The target was flavin reductase from Micromonospora.

Target sequence: MISHQLGQPPDGPTPDRPRPYPLHATPHTPLRPMWCCRACGRPWPCPMARLLLKTEYEDNQIGLAIYLCGLFYEATRDLYRLNPDDAPAPADMFARFVAWGPHRRPIIRG

Starting minibinder: SKKEPVQELIKNLEQEGEDLARMALSIVLKRAEEKVASVDPESPEYKGFVADMNRFMEVIKEYLQ

Structure prediction before any mutation:
């Protein structure tokens, strides 16, 4: 049964559920220190990673911001180490890692 | 000292309440300072990193003052 880690043995919903495909799908997580997506090879966070993170943090915009800022710092540090003369500026890394995540919620009275 | 992405984040977080936004950005700033402080600025691999990150963090500091 696959728990929260994709690519492990099939998860354990009901006995009649068909096997998921692919059985060992690579999750859309970053491969450090280059910060490319393990699953699709695009710069992380890739479109699928962004969707999954927005879904996970749907009700916690503050938590999402704090989490993404932490990744922003780690990635910026990693990329400076790899190539300090050509590393992306922190402002560009912030746009890549953080700015897309937290969003305006609808104004709802209830 | 720029940019629109940080100000966009601030604006989006302020919808959760100004006090919560300031708390979140304060946490973000503190953690950034700790991570920057963990880097040897004399290391050739990190040339410019500390200076560039400190300049970037000034935007958040200006909001919090």
């Amino acid at each position: 049964m696959i728990s929260h880690q994709l690519g492990q043995p099939p998860d354990g919903p009901t006995p009649d559920r068909p096997r998921p495909y692919p059985l060992h799908a690579t999750p859309h997580t970053p491969l450090r220190p280059m910060w490319c997506c393990r699953a699709c090879g695009r710069p992380w966070p890739c479109p699928m990673a962004r969707l999954l993170l927005k879904t996970e943090y749907e009700d916690n915009q503050i938590g999402l911001a704090i989490y993404l800022c932490g990744l922003f710092y780690e990635a910026t540090r990693d990329l400076y180490r790899l190539n300090p003369d050509d590393a992306p500026a922190p402002a560009d890394m912030f746009a890549r890692f953080v700015a897309w995540g937290p969003h305006r919620r609808p104004i709802i009275r209830g | 000292s720029k940019k629109e992405p940080v100000q966009e984040l601030i604006k989006n977080l302020e919808q959760e309440g100004e006090d919560l936004a300031r708390m979140a950005l304060s946490i973000v700033l503190k953690r950034a300072e700790e991570k920057v402080a963990s880097v040897d600025p004399e290391s050739p691999e990190y040339k410019g990193f500390v200076a560039d990150m400190n300049r970037f963090m000034e935007v958040i500091k200006e909001y919090l003052q």

All structures and binding outcomes here were computed, not measured.

The first design made the replacement E45M in a binder loop, where glutamate had rested against target R81. It was a better predicted binder and became the template, the sequence on which further replacements were made. Methionine also lay against R81, perhaps suiting the nonpolar stretch of that side chain better.

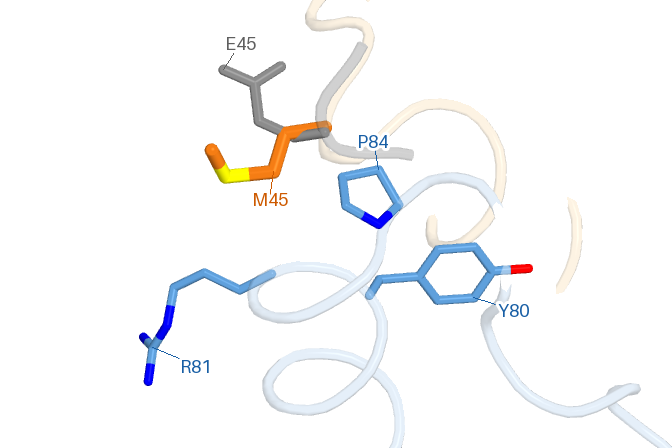
E45M near target Y80, R81 and P84, with the old side chain gray, the new one orange and target residues blue. These views use one predicted model apiece and draw its polar contacts as dashes; the text follows the consensus of the predictions, so the two can differ.

A32I enlarged an alanine in the binder's second helix that sat against target Y73. By the model, this design was far less likely to bind. Isoleucine only grazed target C69 and Y73, and binder V28 lost its backbone hydrogen bond to Y73. The branched side chain probably disturbed a close fit between helices.

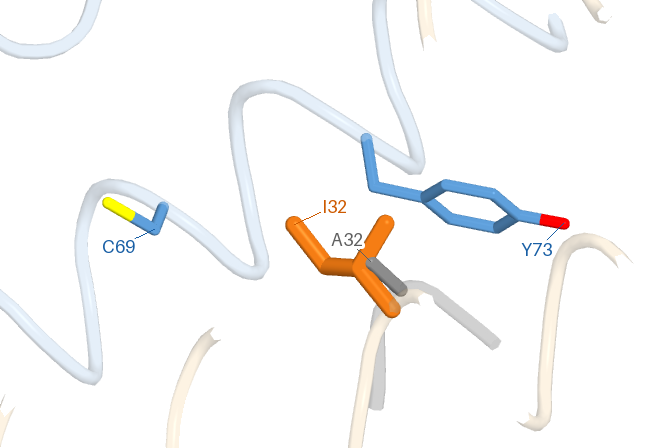
A32I with target C69 and Y73.

D52V, in the binder's third helix, replaced an aspartate that hydrogen-bonded to target Y80 and touched both Y80 and P90. The result was a far poorer predicted binder. Valine still touched both, but the hydrogen bond disappeared, and binder L9 left target P102. Valine may have offered too little extra packing to repay the lost bond.

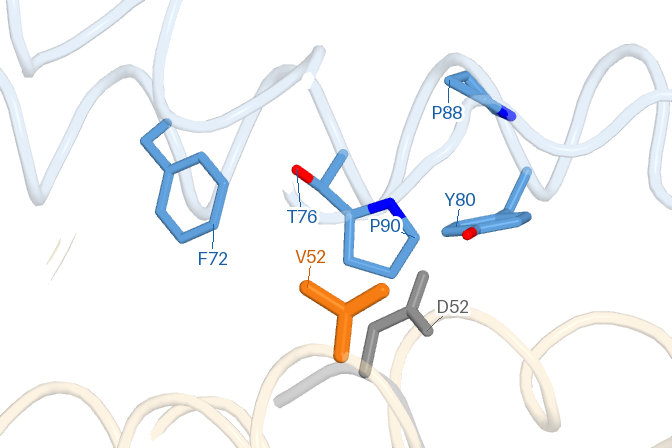
D52V among target F72, T76, Y80 and P90.

L9V and Y46W came together. L9, in the binder's first helix, had contacted target F94, V98 and P102, while the loop residue Y46 had lain against target R77 and R81. The model rated the pair far less likely to bind. It could not place this binder reliably, so no contacts explained the result, and neither replacement could be singled out.

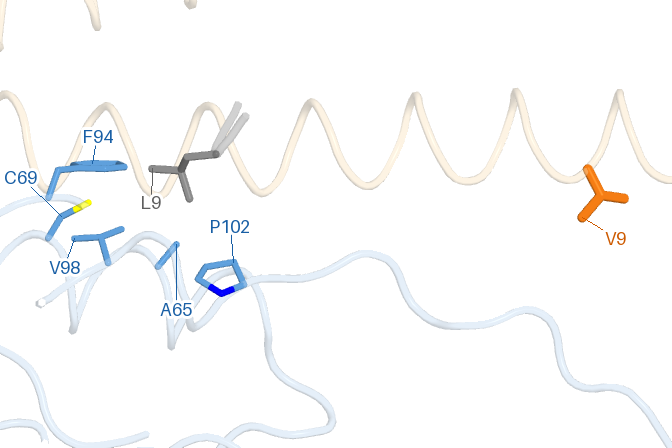
L9V overlaid on the template's pose, near target F94, V98 and P102.

L13Y changed a first-helix leucine that rested on target I62 and A65. This was a much poorer predicted binder. No dependable bound arrangement emerged, leaving only a guess that tyrosine was too large or polar for that nonpolar patch.

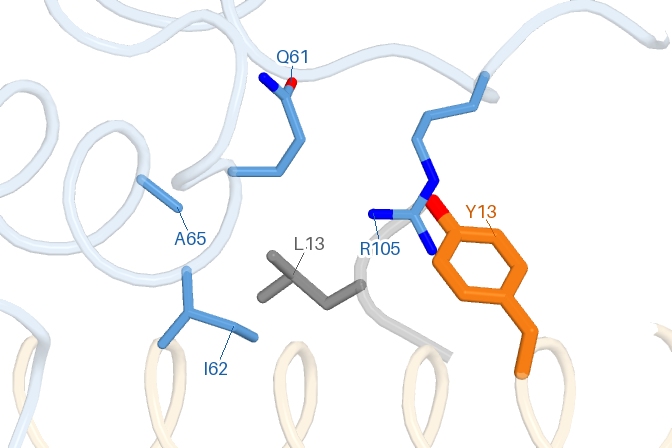
L13Y overlaid on the template's pose, near target Q61, I62, A65 and R105.

The next design combined E16H in the first helix with K35I in the second. Binder E16 had touched target Q61 and I62 and formed a salt bridge with R105; binder K35 had touched target Y73, E74 and R77, bridging to E74. Binding was far less likely, by the model. Histidine kept only Q61, while isoleucine retained the packing without the charge pair. Losing the salt bridges was a plausible cause, though their effects could not be separated.

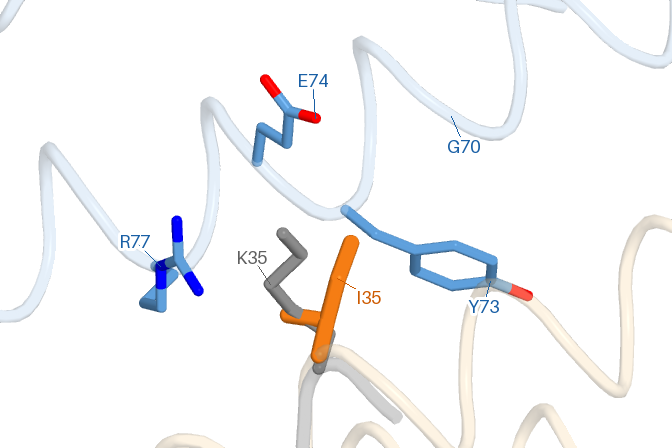
K35I beside target Y73, E74 and R77.

V28I and S38E were both made in the second helix. Binder V28 had contacted target I66 and C69, with a backbone hydrogen bond to Y73, and binder S38 had hydrogen-bonded to target R77. The design was a better predicted binder, and both replacements joined E45M in the template. Isoleucine preserved valine's contacts, and glutamate formed a salt bridge with R77. Fuller packing, charge pairing or both may have helped.

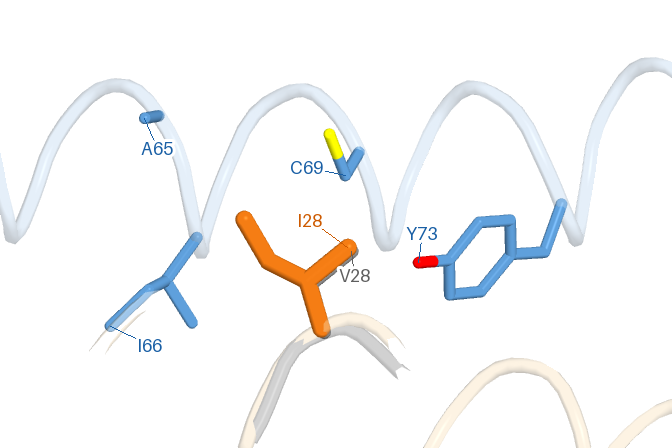
V28I with target A65, I66, C69 and Y73.

D52I again replaced the aspartate that touched target P90 and hydrogen-bonded to Y80. The model found it about as likely to bind as the template, which kept D52. Isoleucine reached target F72 and T76 as well as Y80 and P90, while contacts shifted around the binder's loop. Compared with valine, its broader packing may have offset the missing hydrogen bond.

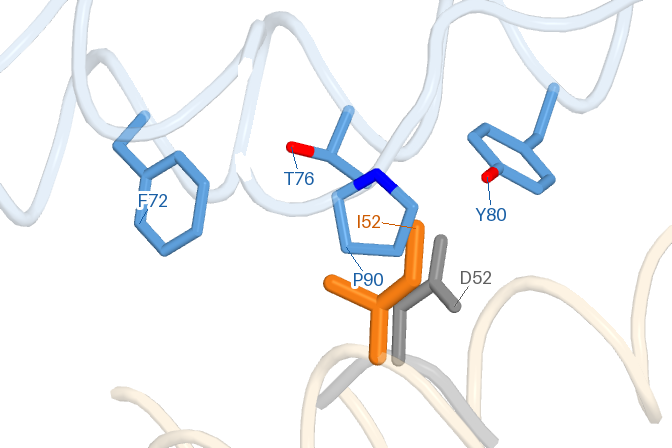
D52I among target F72, T76, Y80 and P90.

K35R exchanged the second-helix lysine that paired with target E74 and lay against Y73 and R77. It was neither a better nor a poorer predicted binder, and was not kept. Arginine retained the Y73 contact and E74 salt bridge and remained near the positive R77, so the balance of charges probably changed little.

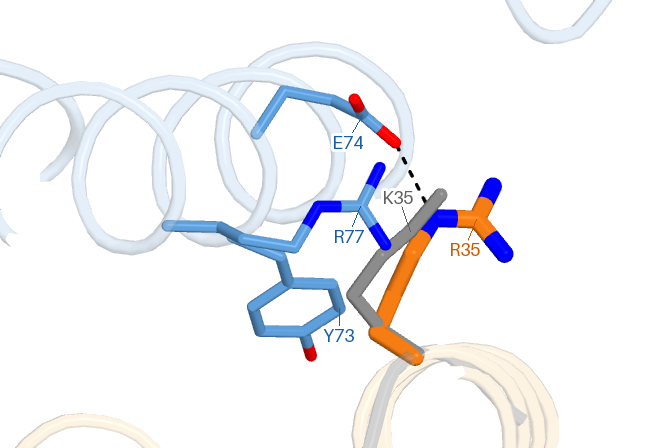
K35R beside target Y73, E74 and R77.

A24L enlarged a second-helix alanine tucked against target I62 and I66. A far poorer predicted binder resulted. Leucine met target A65 instead, binder L13 came away from target I62 and A65, and binder N12 lost its hydrogen bond to the backbone of target P102. The added bulk apparently shifted the binder, and new contacts elsewhere did not compensate.

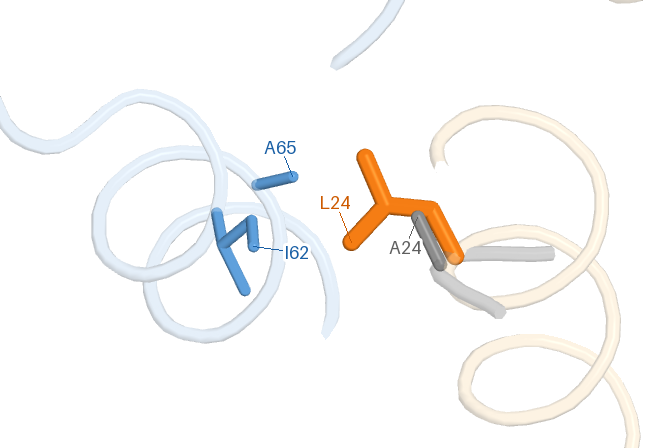
A24L near target I62 and A65, with the old binder overlaid on the new pose.

K2L replaced a lysine at the start of the first helix that had no consistent contact with the target. By the model, this design was more likely to bind, and it became the template. Leucine settled against target P90, A91 and F94, probably extending the nonpolar surface that binder P5 and V6 already presented to F94.

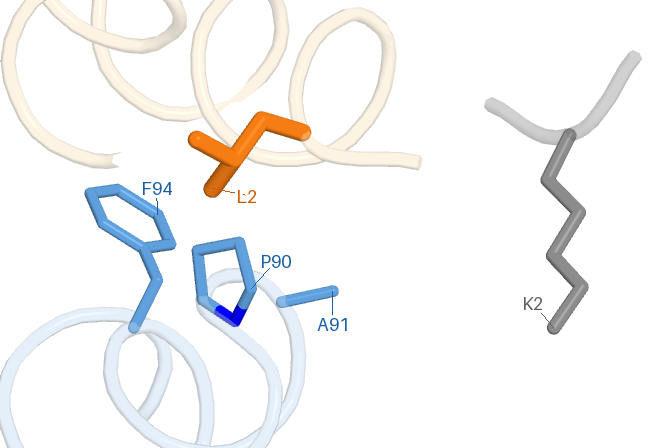
K2L near target P90, A91 and F94, with the old binder overlaid on the new pose.

L9F put a ring where leucine had contacted target F94, V98 and P102. It was a comparable predicted binder, and L9 stayed. Phenylalanine additionally reached target A65 and C69, but binder L2, N12 and L13 each lost some packing, which may have cancelled the gain.

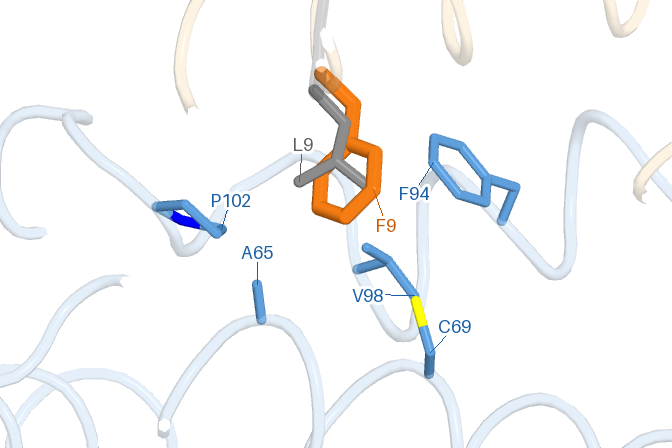
L9F among target A65, C69, F94, V98 and P102.

F49L removed a third-helix ring that lay against target T76, R77 and Y80. The modelled likelihood of binding hardly moved, and the template was unchanged. Leucine held those contacts and added target Y73, although binder I28 and A32 lost interactions with Y73 and binder E8 lost a salt bridge to target R104. An aromatic side chain seemed unnecessary here.

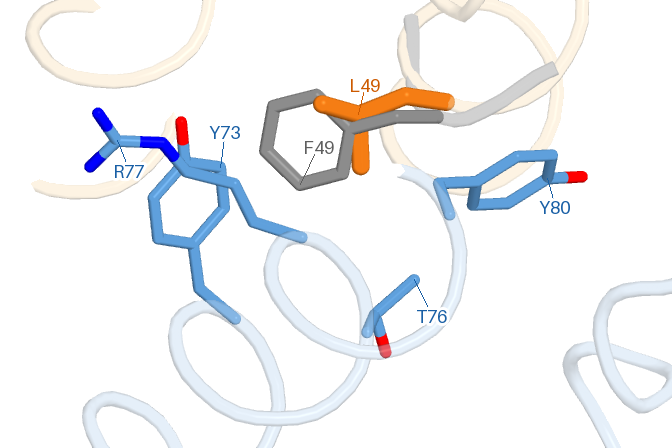
F49L with target Y73, T76, R77 and Y80.

R31F replaced a second-helix arginine that only brushed target I66 and Y73. The model judged it about equally likely to bind, so it was not carried forward. Phenylalanine made fuller contact with both residues; the contacts did not explain why this brought no gain.

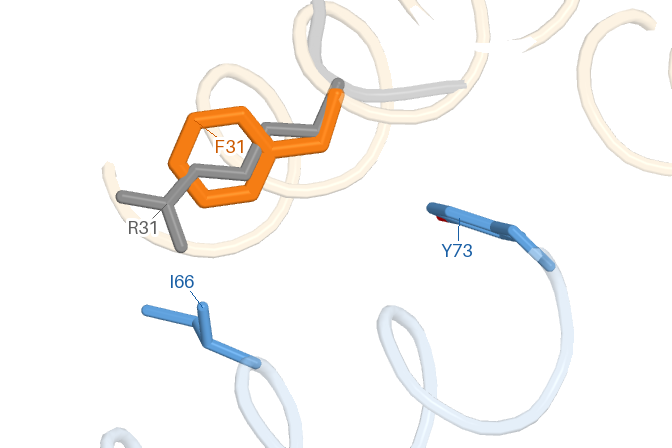
R31F beside target I66 and Y73.

K35D and D52Y together changed the lysine paired with target E74 and the aspartate hydrogen-bonded to target Y80. This design was a poorer predicted binder. Binder D35 formed a salt bridge with target R77 instead, while binder Y52 left Y80, touched target F72 and P90, and hydrogen-bonded to the P90 backbone. Binder L2, E8 and M53 also lost contacts. The new interactions perhaps fell short of the old, but neither replacement was tested alone.

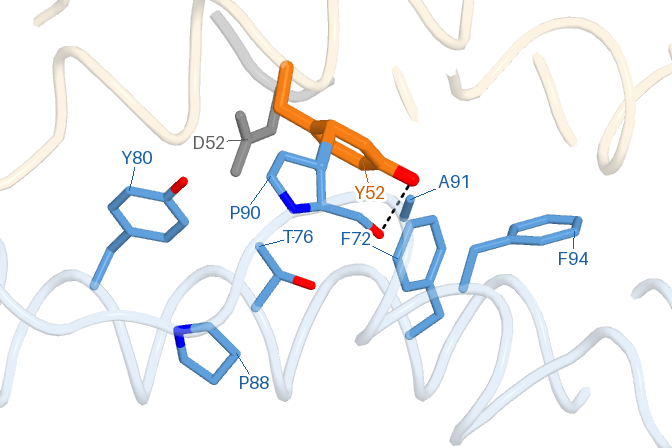
D52Y near target F72, Y80, P90 and F94.

L9Y returned to the first-helix leucine against target F94, V98 and P102. As a predicted binder it was level with the template, which was retained. Tyrosine kept the same partners, suggesting room for a ring, although binder N12 lost its hydrogen bond to target P102 and binder E16 its salt bridge to target R105.

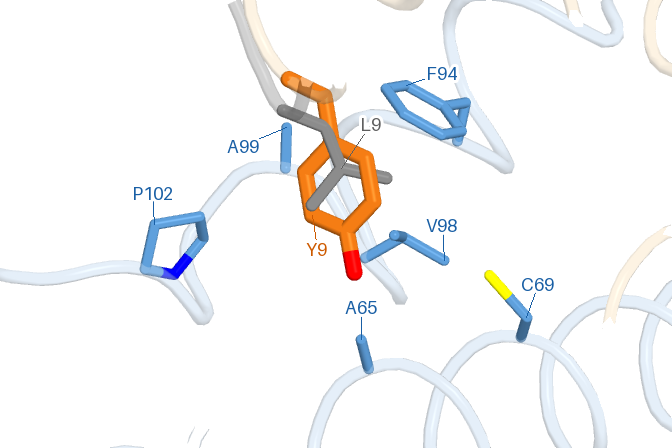
L9Y among target F94, V98, A99 and P102.

F49I replaced the phenylalanine resting on target T76, R77 and Y80. The design was less likely to bind, by the model. Isoleucine kept R77 and Y80 but missed T76, and binder Y46 came off target R77 and R81. Since leucine had been tolerated, branching next to the backbone was a likelier problem than size.

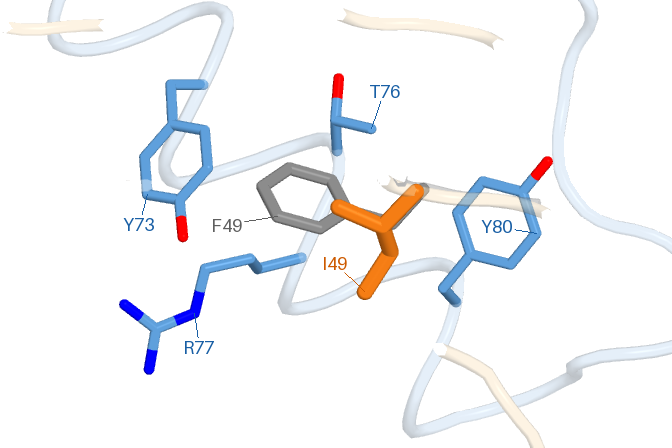
F49I with target Y73, T76, R77 and Y80.

Y46D introduced a negative charge where the loop tyrosine had leaned on target R77 and R81. It was a similar predicted binder to the template and was not adopted. Aspartate formed a salt bridge with R81, and binder F49 gained contact with target Y73, possibly balancing the lost packing.

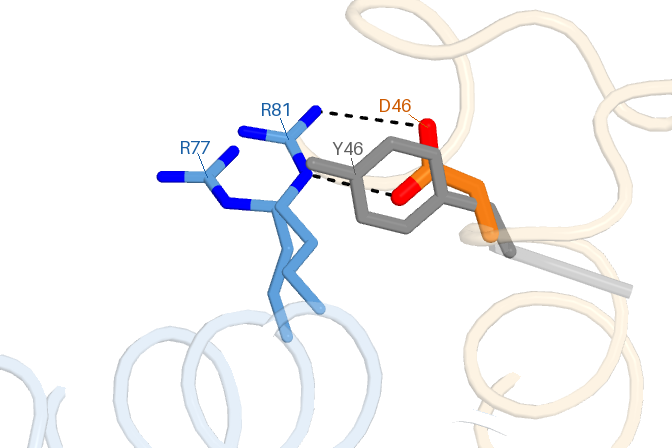
Y46D beside target R77 and R81.

The best design overall carried K2L, V28I, S38E and E45M, and was a far better predicted binder than the starting sequence.

Final sequence: SLKEPVQELIKNLEQEGEDLARMALSIILKRAEEKVAEVDPESPMYKGFVADMNRFMEVIKEYLQ

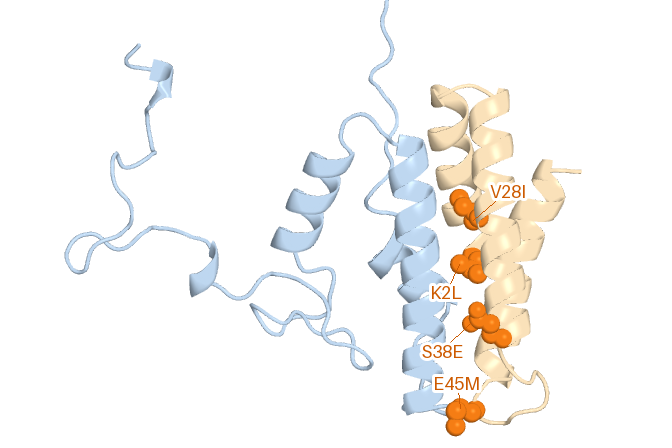
The final complex, with the target pale blue, the binder pale orange and the side chains changed from the start as orange spheres.

The predictions favored a nonpolar binder face bordered by matched charges. In the first helix, L2, P5, V6 and L9 covered the patch around target F94, while L13 met target I62 and A65. The second helix placed small alanines at 24 and 32, with I28 against target I66 and C69. In the third, F49, M53 and F56 covered target F72, Y73 and T76, and M45 in the preceding loop lay on target R81. Binder E16, K35 and E38 paired with target R105, E74 and R77, respectively, though no design isolated the worth of any one salt bridge.

The model tolerated aromatic rings at binder positions 9 and 31, arginine at 35, aspartate at 46 and leucine at 49. Position 52 accepted either a hydrogen-bonding aspartate or a more broadly packing isoleucine. The predictions argued against added bulk at 24 or 32, tyrosine at 13, isoleucine at 49, valine at 52, and removing the charges at 16 and 35 together.